# Fitting a nanobody to a plasmid maintenance killer protein

A site that mixes hydrophobic side chains, acidic groups and exposed backbone poses a chemical problem: a binder must cover the nonpolar surface without stranding polar groups that previously bonded to water. The target here, a plasmid maintenance system killer protein from the Terrabacteria group, presents such a site across a helix, a strand and the adjoining loops.

Target sequence, possibly one domain of the protein: MAFERQAYKRLDILEAAPNKEALMQLPSNRFEALSGDRKGQYSIRINNKWRICFNWPDDSPTPFNIEIVDYH

Starting nanobody (VHH): QVQLQESGGGLVQAGGSLRLSCAASGSISNILRLGWYRQAPGKQRELLASINRAGKTYYADSVKDRFTISRDNAKNTVYLQINSLKPEDTAVYYCNSQVISIGKPNEDYWGQGTQVTVSS

Predicted complex (target, then binder):
């Protein structure tokens, strides 16, 4: 219950952001560029365990490939 | 589970217009975005337009300025207005919903499609 509410709140922040730079400016997002199998993707934090991952090319008005993933 | 029902396709003369509708029902609160795709015979399905939870829209360059996506939240319905139609717009048009899943791959739900045929 609390986790789903946290997840959808963070999802709404992602979906309303005008660009990925706006996500960087909010410290609670803990914005991160990913490496390894997810190189070229970014993430923002839901809590200590879960993050939202996505792609956001510079010429795209929106993120895409949005997933909620286990981050530890 | 999300169910999608398209309507509004048909036969139209070049230069004409149609409005396609897609009614969404079921577990709709998990929808990340609703979109319209098309597939002509022998071609890959292509994304035309989408609208996300925040109401932001996307359009493919091939249809920009001719197609408009809109949403009626009270009816859980998304529309695609398709103007200045050309014979190359002939295709089956599909509604899609992308649904987020926690800890699992996201799911796509599709309608059965509606045929648009543009005669020259």
């Amino acid at each position: 219950m609390a986790f789903e509410r946290q997840a959808y709140k963070r999802l709404d922040i992602l979906e309303a952001a005008p660009n990925k730079e706006a996500l960087m400016q909010l410290p609670s997002n803990r914005f991160e560029a990913l490496s390894g199998d997810r190189k070229g993707q970014y993430s923002i934090r839901i809590n200590n365990k879960w993050r939202i991952c996505f792609n956001w090319p510079d010429d795209s008005p929106t993120p895409f490939n949005i997933e909620i993933v286990d981050y530890h | 589970q999300v169910q999608l029902q398209e309507s509004g396709g048909g036969l139209v003369q070049a230069g004409g217009s149609l409005r396609l509708s897609c009614a969404a029902s079921g577990s709709i609160s998990n929808i990340l975005r609703l979109g319209w795709y098309r597939q002509a015979p022998g071609k890959q399905r292509e994304l035309l337009a989408s609208i996300n939870r925040a109401g932001k829209t996307y359009y493919a360059d091939s249809v920009k300025d001719r197609f408009t996506i809109s949403r009626d939240n009270a009816k859980n319905t998304v529309y695609l207005q398709i103007n200045s139609l050309k014979p190359e717009d002939t295709a089956v048009y599909y509604c899609n919903s992308q649904v987020i899943s926690i800890g699992k791959p996201n799911e796509d739900y599709w309608g059965q499609g509606t045929q648009v045929t543009v005669s020259s």

All structures and binding outcomes described here are computed predictions, not measurements. Residues are numbered sequentially along each chain, without an antibody numbering scheme.

In the starting model, the binder's first recognition loop, CDR1, places Asn30 against target Tyr8 and Leu32 against target Leu11 and Ile66. CDR2 meets the target helix through Asn52, Arg53, Ala54 and Lys56. CDR3 lies near target Ile66 and Ile68, using Ile100, Ile102, Gly103 and Asn106. Each variant is made from the best design so far, and its mutations are carried forward only if it improves on that design.

## Ala54→Gly and Asn106→Arg

The predicted effect of Ala54→Gly with Asn106→Arg on affinity is detrimental. Binder Ala54 originally rests against target Glu15 and Ala16, while binder Asn106 hydrogen-bonds to the backbone of target Ile66. Glycine removes a methyl group, and arginine replaces a short amide with a long cation. The variant has no reliable pose, and either mutation could be responsible.

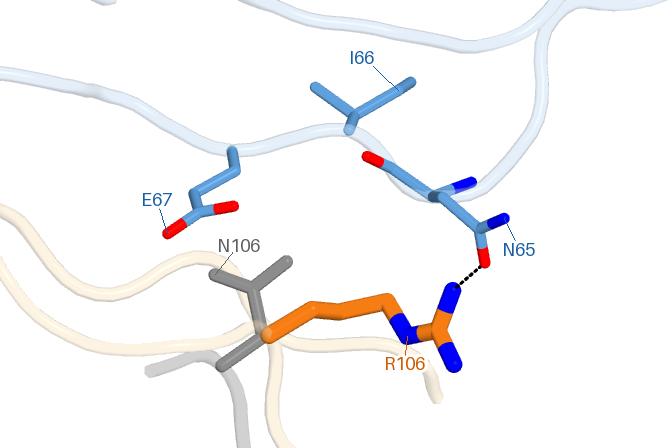
Binder Asn106→Arg, with the old side chain in gray, the new one in orange and target Asn65, Ile66 and Glu67 in blue. Only one of the repeated predictions is pictured each time, with dashes for its possible hydrogen bonds; some don't hold up in repeat predictions, and the text doesn't count them.

## Arg53→Trp

The Arg53→Trp variant is predicted to bind less tightly than the best design so far. Binder Arg53 lies against target Leu11 and forms a salt bridge with target Asp12. Tryptophan offers nonpolar surface but no charge. Its placement is uncertain, though losing the ion pair is a plausible cost.

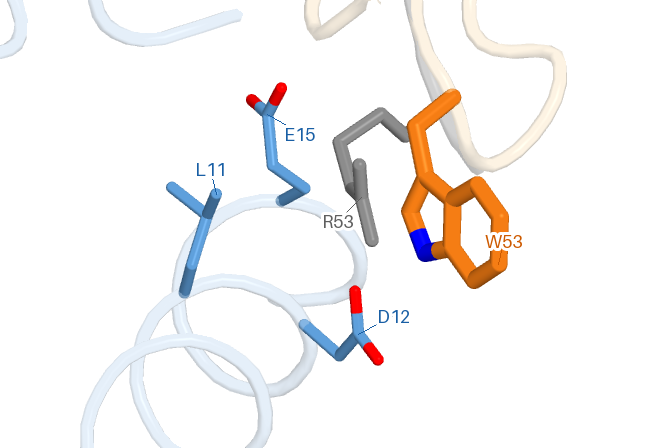
Arg53→Trp, laid onto the earlier design's pose, beside target Leu11, Asp12 and Glu15.

## Arg53→Pro and Asn106→Tyr

With Arg53→Pro and Asn106→Tyr, affinity is estimated to be lower than that of the best design so far. Proline cannot pair with target Asp12 and restricts the loop backbone, while tyrosine may be too long to reproduce the asparagine's bond to target Ile66. No dependable structure emerges, and the two effects cannot be separated.

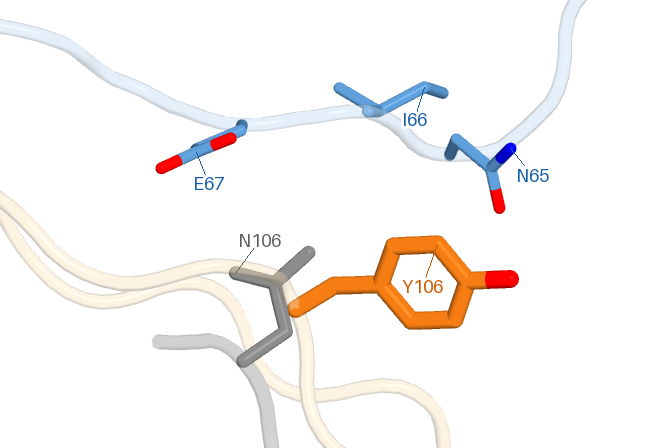
Asn106→Tyr near target Asn65, Ile66 and Glu67.

## Gly103→Val

The expected effect of Gly103→Val on affinity is detrimental. Binder Gly103 bonds backbone to backbone with target Ile68. Valine could make the same bond in principle, but branching so near the main chain may crowd it or reshape the loop. The modelled complex is too uncertain to confirm this.

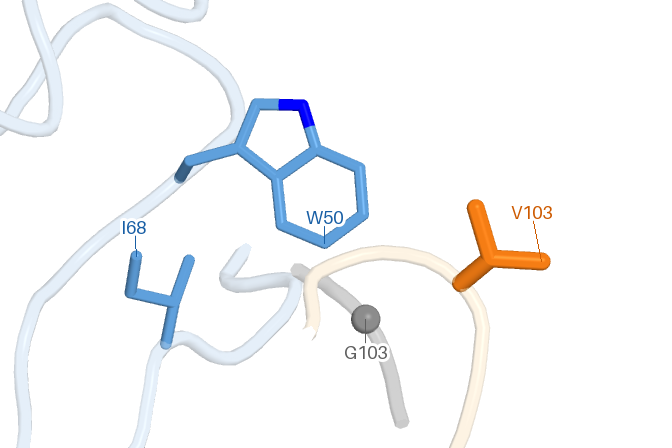
Gly103→Val, laid onto the earlier design's pose, with target Trp50 and Ile68.

## Lys56→Trp

The Lys56→Trp variant is predicted to bind about as tightly as the best design so far. Binder Lys56 hydrogen-bonds to the backbone of target Glu15 and Ala17 and touches target Thr62. The tolerance of so different a residue suggests that these contacts are dispensable, although the variant cannot be placed with confidence. Lysine stays.

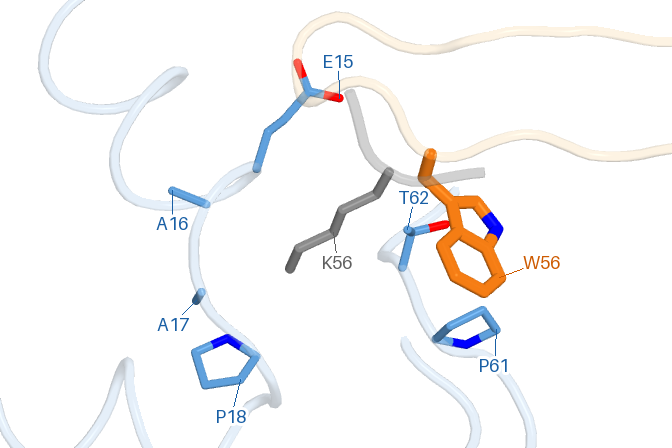
Lys56→Trp near target Glu15, Ala16, Ala17 and Thr62.

## Ala54→Val

The Ala54→Val variant's affinity is estimated to be higher than that of the best design so far. Valine keeps alanine's contacts with target Glu15 and Ala16 and also reaches target Asp12, a helical turn away. Even acidic residues have carbon atoms to pack against, and the added methyl groups probably fill space along the helix. Val54 is carried forward.

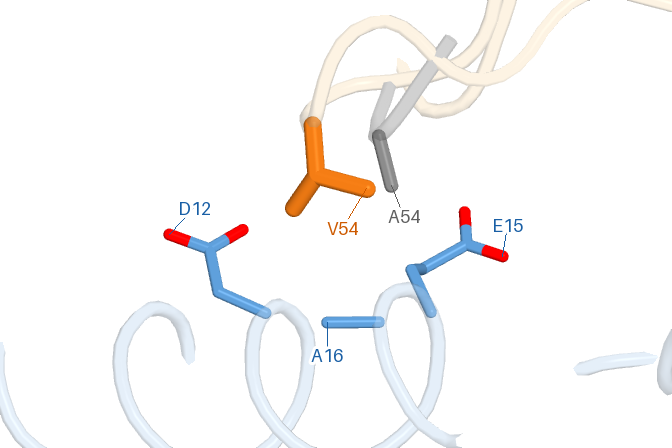
Ala54→Val with target Asp12, Glu15 and Ala16.

## Asn30→Ile and Lys56→Tyr

The computed effect of Asn30→Ile with Lys56→Tyr on affinity is detrimental. Binder Asn30 hydrogen-bonds to target Tyr8, and binder Lys56 now bonds to the target backbone from Glu15 to Ala17. Isoleucine has no polar side-chain group, which makes it a suspect given the earlier tolerance at position 56. However, it is not tested alone, and the variant's pose is unresolved.

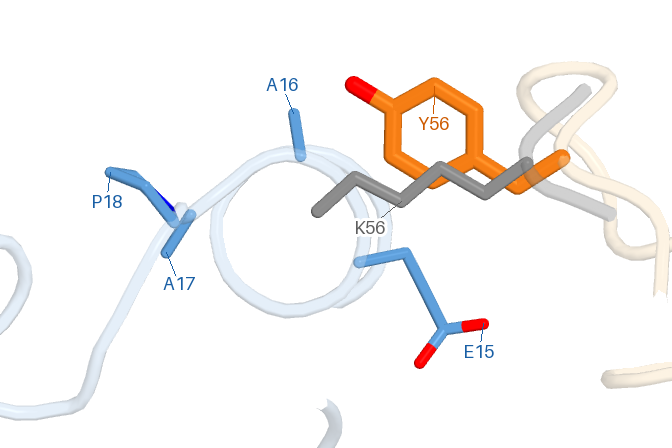
Lys56→Tyr beside target Glu15, Ala16, Ala17 and Pro18.

## Lys56→Arg

The Lys56→Arg variant is expected to bind about as tightly as the best design so far. Arginine preserves the hydrogen bonds to the backbone of target Glu15, Ala16 and Ala17, though not lysine's packing against the first two. One cationic donor apparently substitutes for another without advantage, so lysine remains.

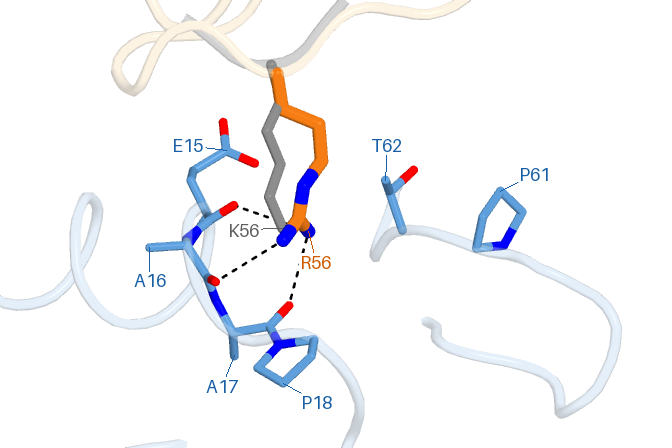
Lys56→Arg near target Glu15, Ala16, Ala17 and Thr62.

## Arg53→His

The Arg53→His variant's affinity is estimated to be lower than that of the best design so far. Binder Arg53 at this stage touches target Tyr8 and Leu11 while pairing with target Asp12. Histidine is shorter and mostly uncharged at neutral pH. Although no trustworthy pose results, the outcome again suggests a need for reach and positive charge.

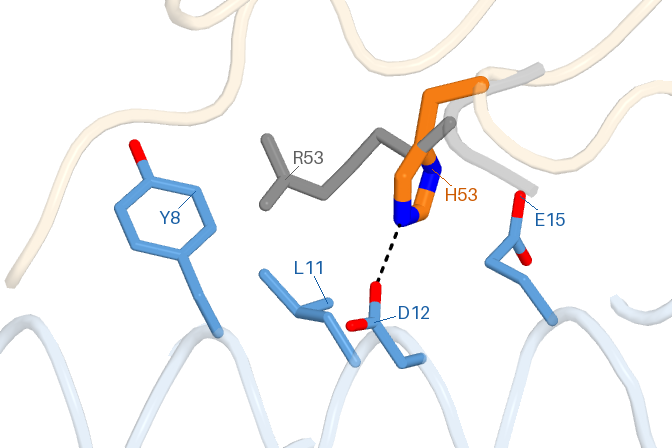
Arg53→His with target Tyr8, Leu11, Asp12 and Glu15.

## Ile100→Val

Essentially no effect on affinity is expected from Ile100→Val. Binder Ile100 contacts target Leu11, Ile66, Glu67 and Ile68, whereas valine, one carbon smaller, retains only Ile68. The contacts do not explain why this loss is tolerated. Isoleucine is retained.

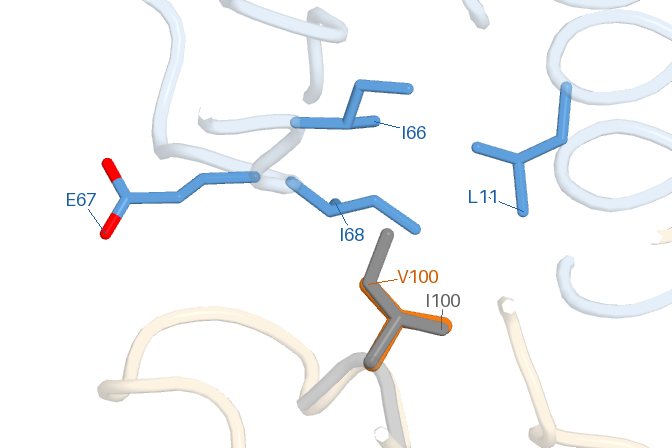
Ile100→Val among target Leu11, Ile66, Glu67 and Ile68.

## Ser101→Leu

The Ser101→Leu variant is predicted to bind more tightly than the best design so far. Both serine and leucine only graze target Ile68, and binder Lys56 loses its hydrogen bond to the backbone of target Ala16. Direct contacts therefore do not account for the gain, although an influence on CDR3 conformation is possible. Leu101 is carried forward with Val54.

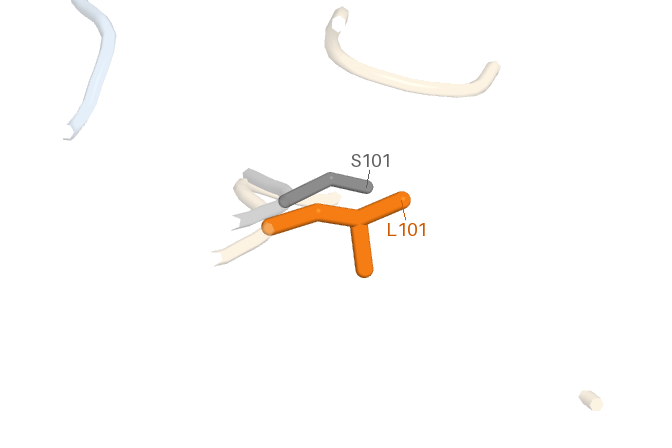
Ser101→Leu, with no target residue close enough to be drawn.

## Lys56→His

The Lys56→His variant's affinity is estimated to be close to that of the best design so far. Histidine keeps the bond to the backbone of target Glu15 but gives up the bond to Ala17 and the contact with Ala16. Elsewhere, binder Ser29 settles against target Tyr8. Position 56 again appears permissive, and lysine stays.

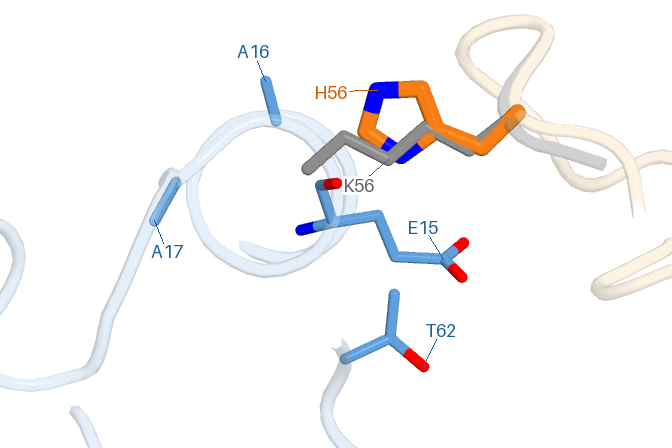
Lys56→His beside target Glu15, Ala16, Ala17 and Thr62.

## Asn52→Tyr and Asn106→Ser

The predicted effect of Asn52→Tyr with Asn106→Ser on affinity is strongly detrimental. Binder Asn52 both touches and hydrogen-bonds to target Glu15, and binder Asn106 bonds to the backbone of target Ile66. Tyrosine may be too bulky for the first role and serine too short for the second. The variant lacks a credible pose, and neither mutation can be singled out.

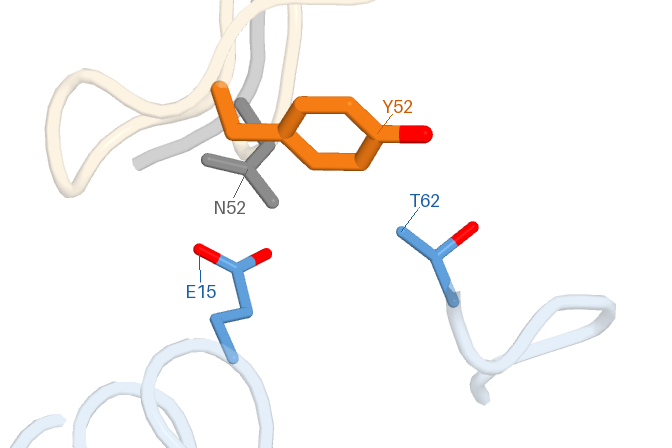
Asn52→Tyr with target Glu15 and Thr62.

## Ile100→Phe

The Ile100→Phe variant is predicted to bind far less tightly than the best design so far. Binder Ile100 sits between Leu11 of the target helix and the target segment Ile66 to Ile68. Phenylalanine is also hydrophobic, so shape is the likelier difficulty: its rigid ring may not fit a space that accepts isoleucine or valine. No reliable pose is available to check this.

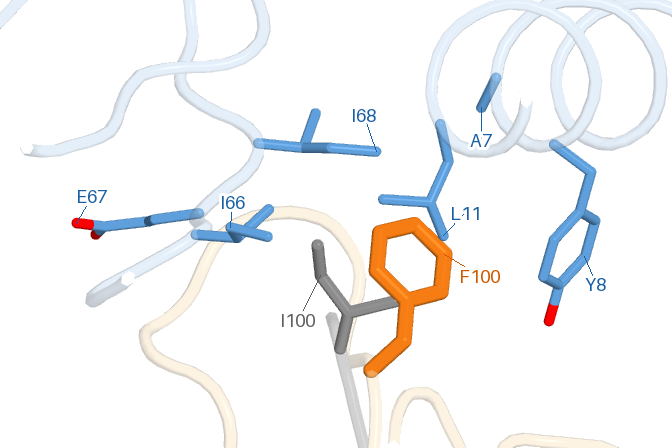
Ile100→Phe among target Tyr8, Leu11, Ile66 and Ile68.

## Leu32→Val and Gly103→Arg

With Leu32→Val and Gly103→Arg, affinity is estimated to be far lower than that of the best design so far. Binder Leu32 spans target Leu11 and Ile66, which the shorter valine may fail to reach. Arginine may meanwhile disturb the backbone pairing of binder position 103 with target Ile68. The geometry is uncertain, as is each mutation's share of the loss.

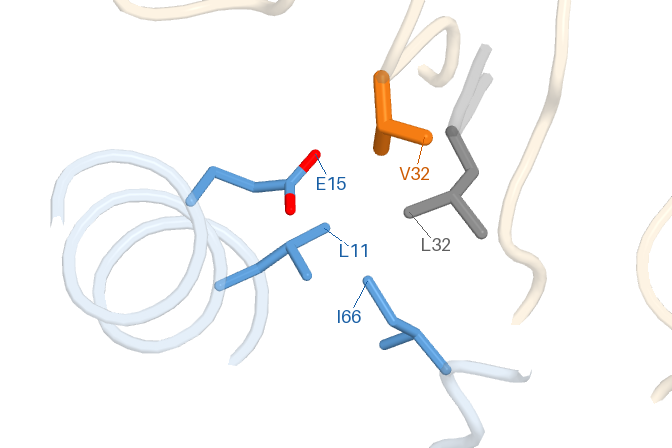
Leu32→Val near target Leu11, Glu15 and Ile66.

## Arg53→Trp and Leu101→Ala

The expected effect of Arg53→Trp with Leu101→Ala on affinity is strongly detrimental. The binder loses the arginine that pairs with target Asp12 and touches Tyr8 and Leu11, along with a leucine that only brushes target Ile68. The complex is not confidently modelled. Tryptophan was unfavorable alone in an earlier background, so the additional cost of alanine, if any, is unknown.

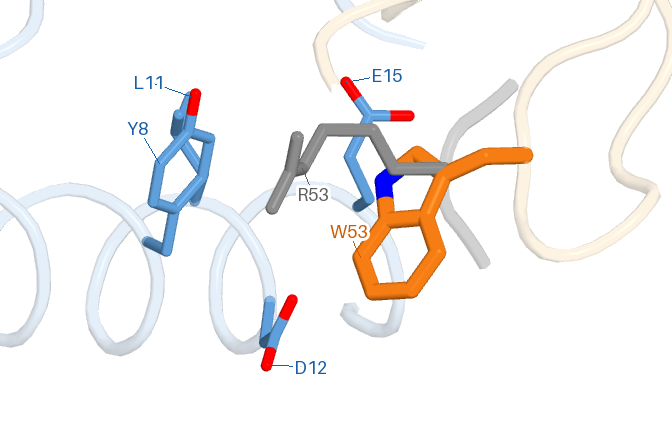
Arg53→Trp with target Tyr8, Leu11, Asp12 and Glu15.

## Ser29→Asn and Gly103→Asn

The variant carrying Ser29→Asn and Gly103→Asn is predicted to bind more tightly than the best design so far. Binder Asn29 rests against target Tyr8, which serine scarcely reached. Binder Asn103 keeps the backbone pairing with target Ile68 and adds a hydrogen bond to the backbone of target Asp70, a role that suits a short amide.

Other binder residues adjust. Asn30 trades packing for a hydrogen bond with target Tyr8, Arg33 gains a bond to the backbone of target Pro63, Asn52 shifts its bond from the side chain of target Glu15 to its backbone, and Arg53 leaves target Leu11. Neither mutation can take sole credit, and both are carried forward.

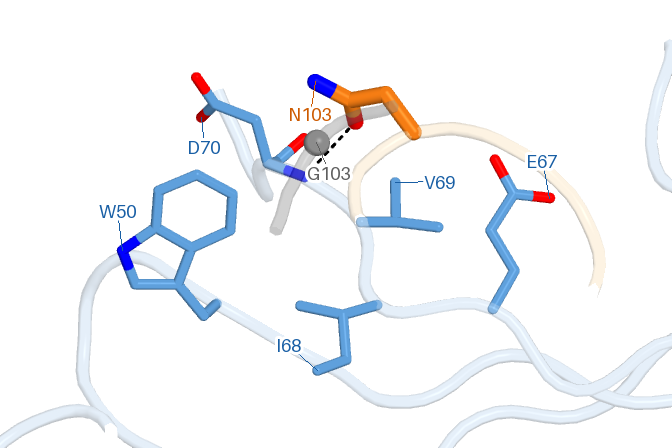
Gly103→Asn beside target Trp50, Ile68, Val69 and Asp70.

## Ile100→Val alongside Asn29, Leu101 and Asn103

In this background, the Ile100→Val variant's affinity is estimated to be higher than that of the best design so far. Valine gives up target Glu67 but now holds Leu11 and Ile66 as well as Ile68. Binder Arg53 regains target Leu11 and leaves target Tyr8, while binder Leu32 loses its Leu11 contact. The same mutation was neutral earlier, so the intervening changes may have seated CDR3 where a smaller side chain fits better. Val100 is carried forward.

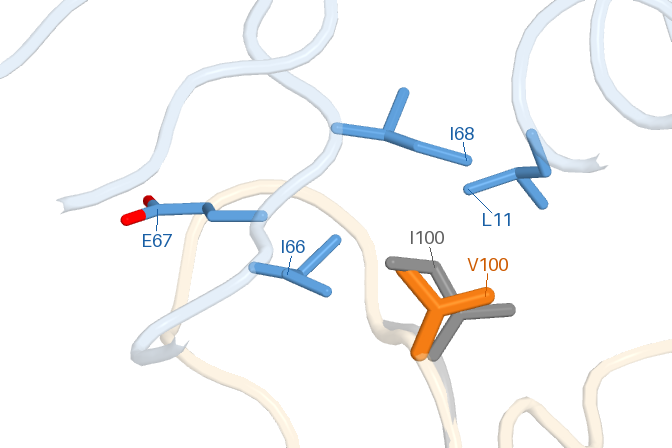
Ile100→Val with target Leu11, Ile66, Glu67 and Ile68.

## Asn103→Lys

The computed effect of Asn103→Lys on affinity is strongly detrimental. Lysine retains the backbone pairing with target Ile68 but exchanges the hydrogen bond to the backbone of target Asp70 for packing and a salt bridge with that residue. Binder Val100 gains contact with target Glu67, and binder Pro105 loses contact with target Asn65. These changes do not readily explain so large a loss, although an ion pair competing with water may be worth less than a well-placed amide. Asn103 stays.

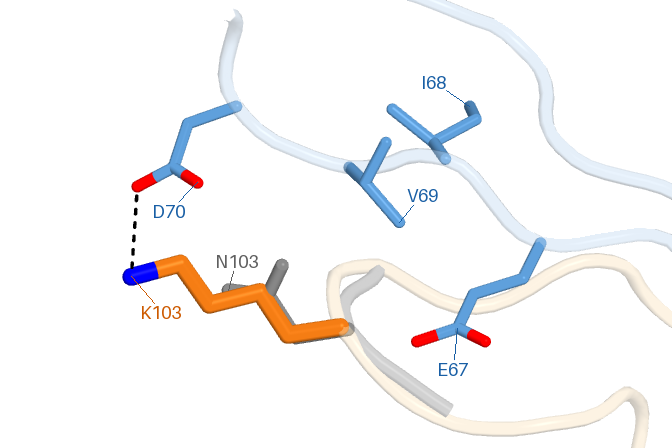
Asn103→Lys near target Glu67, Ile68, Val69 and Asp70.

## Ser29→Asn, Ala54→Val, Ile100→Val, Ser101→Leu and Gly103→Asn together

The overall best design combines these five mutations. It is predicted to bind far better than the starting nanobody, and its interface is modelled with confidence.

Final sequence: QVQLQESGGGLVQAGGSLRLSCAASGSINNILRLGWYRQAPGKQRELLASINRVGKTYYADSVKDRFTISRDNAKNTVYLQINSLKPEDTAVYYCNSQVVLINKPNEDYWGQGTQVTVSS

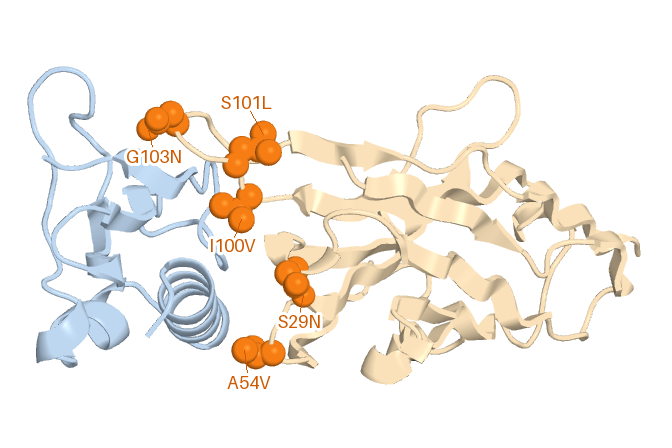
The whole final complex, with the target in pale blue, the binder in pale orange and the side chains that differ from the start as orange spheres.

## What this target asks of a binder

Along the target helix, the predictions favor arginine at binder position 53, pairing with target Asp12, and valine at 54, covering target Asp12, Glu15 and Ala16. Binder Asn52 and Arg33 meet target Glu15, the latter through a salt bridge. Binder Asn29 and Asn30 engage target Tyr8, and binder Leu32 covers target Ile66, although none of these supporting residues is tested alone. Binder position 56 accepts lysine, arginine, histidine or tryptophan about equally.

Along the target strand and its preceding loop, the predictions favor hydrogen bonds to the backbone combined with compact hydrophobic packing. Binder Leu101 and Asn103 pair with the main chain of target Ile68, and the short amides at 103 and 106 reach the target backbone on either side. Binder Val100 covers target Leu11, Ile66 and Ile68, while binder Ile102 meets target Trp50 and Ile68. Leucine is preferred to serine at 101, for reasons that remain unclear.

The predictions argue against replacing binder Arg53, placing a large ring at 100, or using valine or lysine at 103, even where lysine gains a salt bridge. Replacements of binder Asn30, Leu32, Asn52 and Asn106 also fare poorly, but that evidence comes only from paired mutations.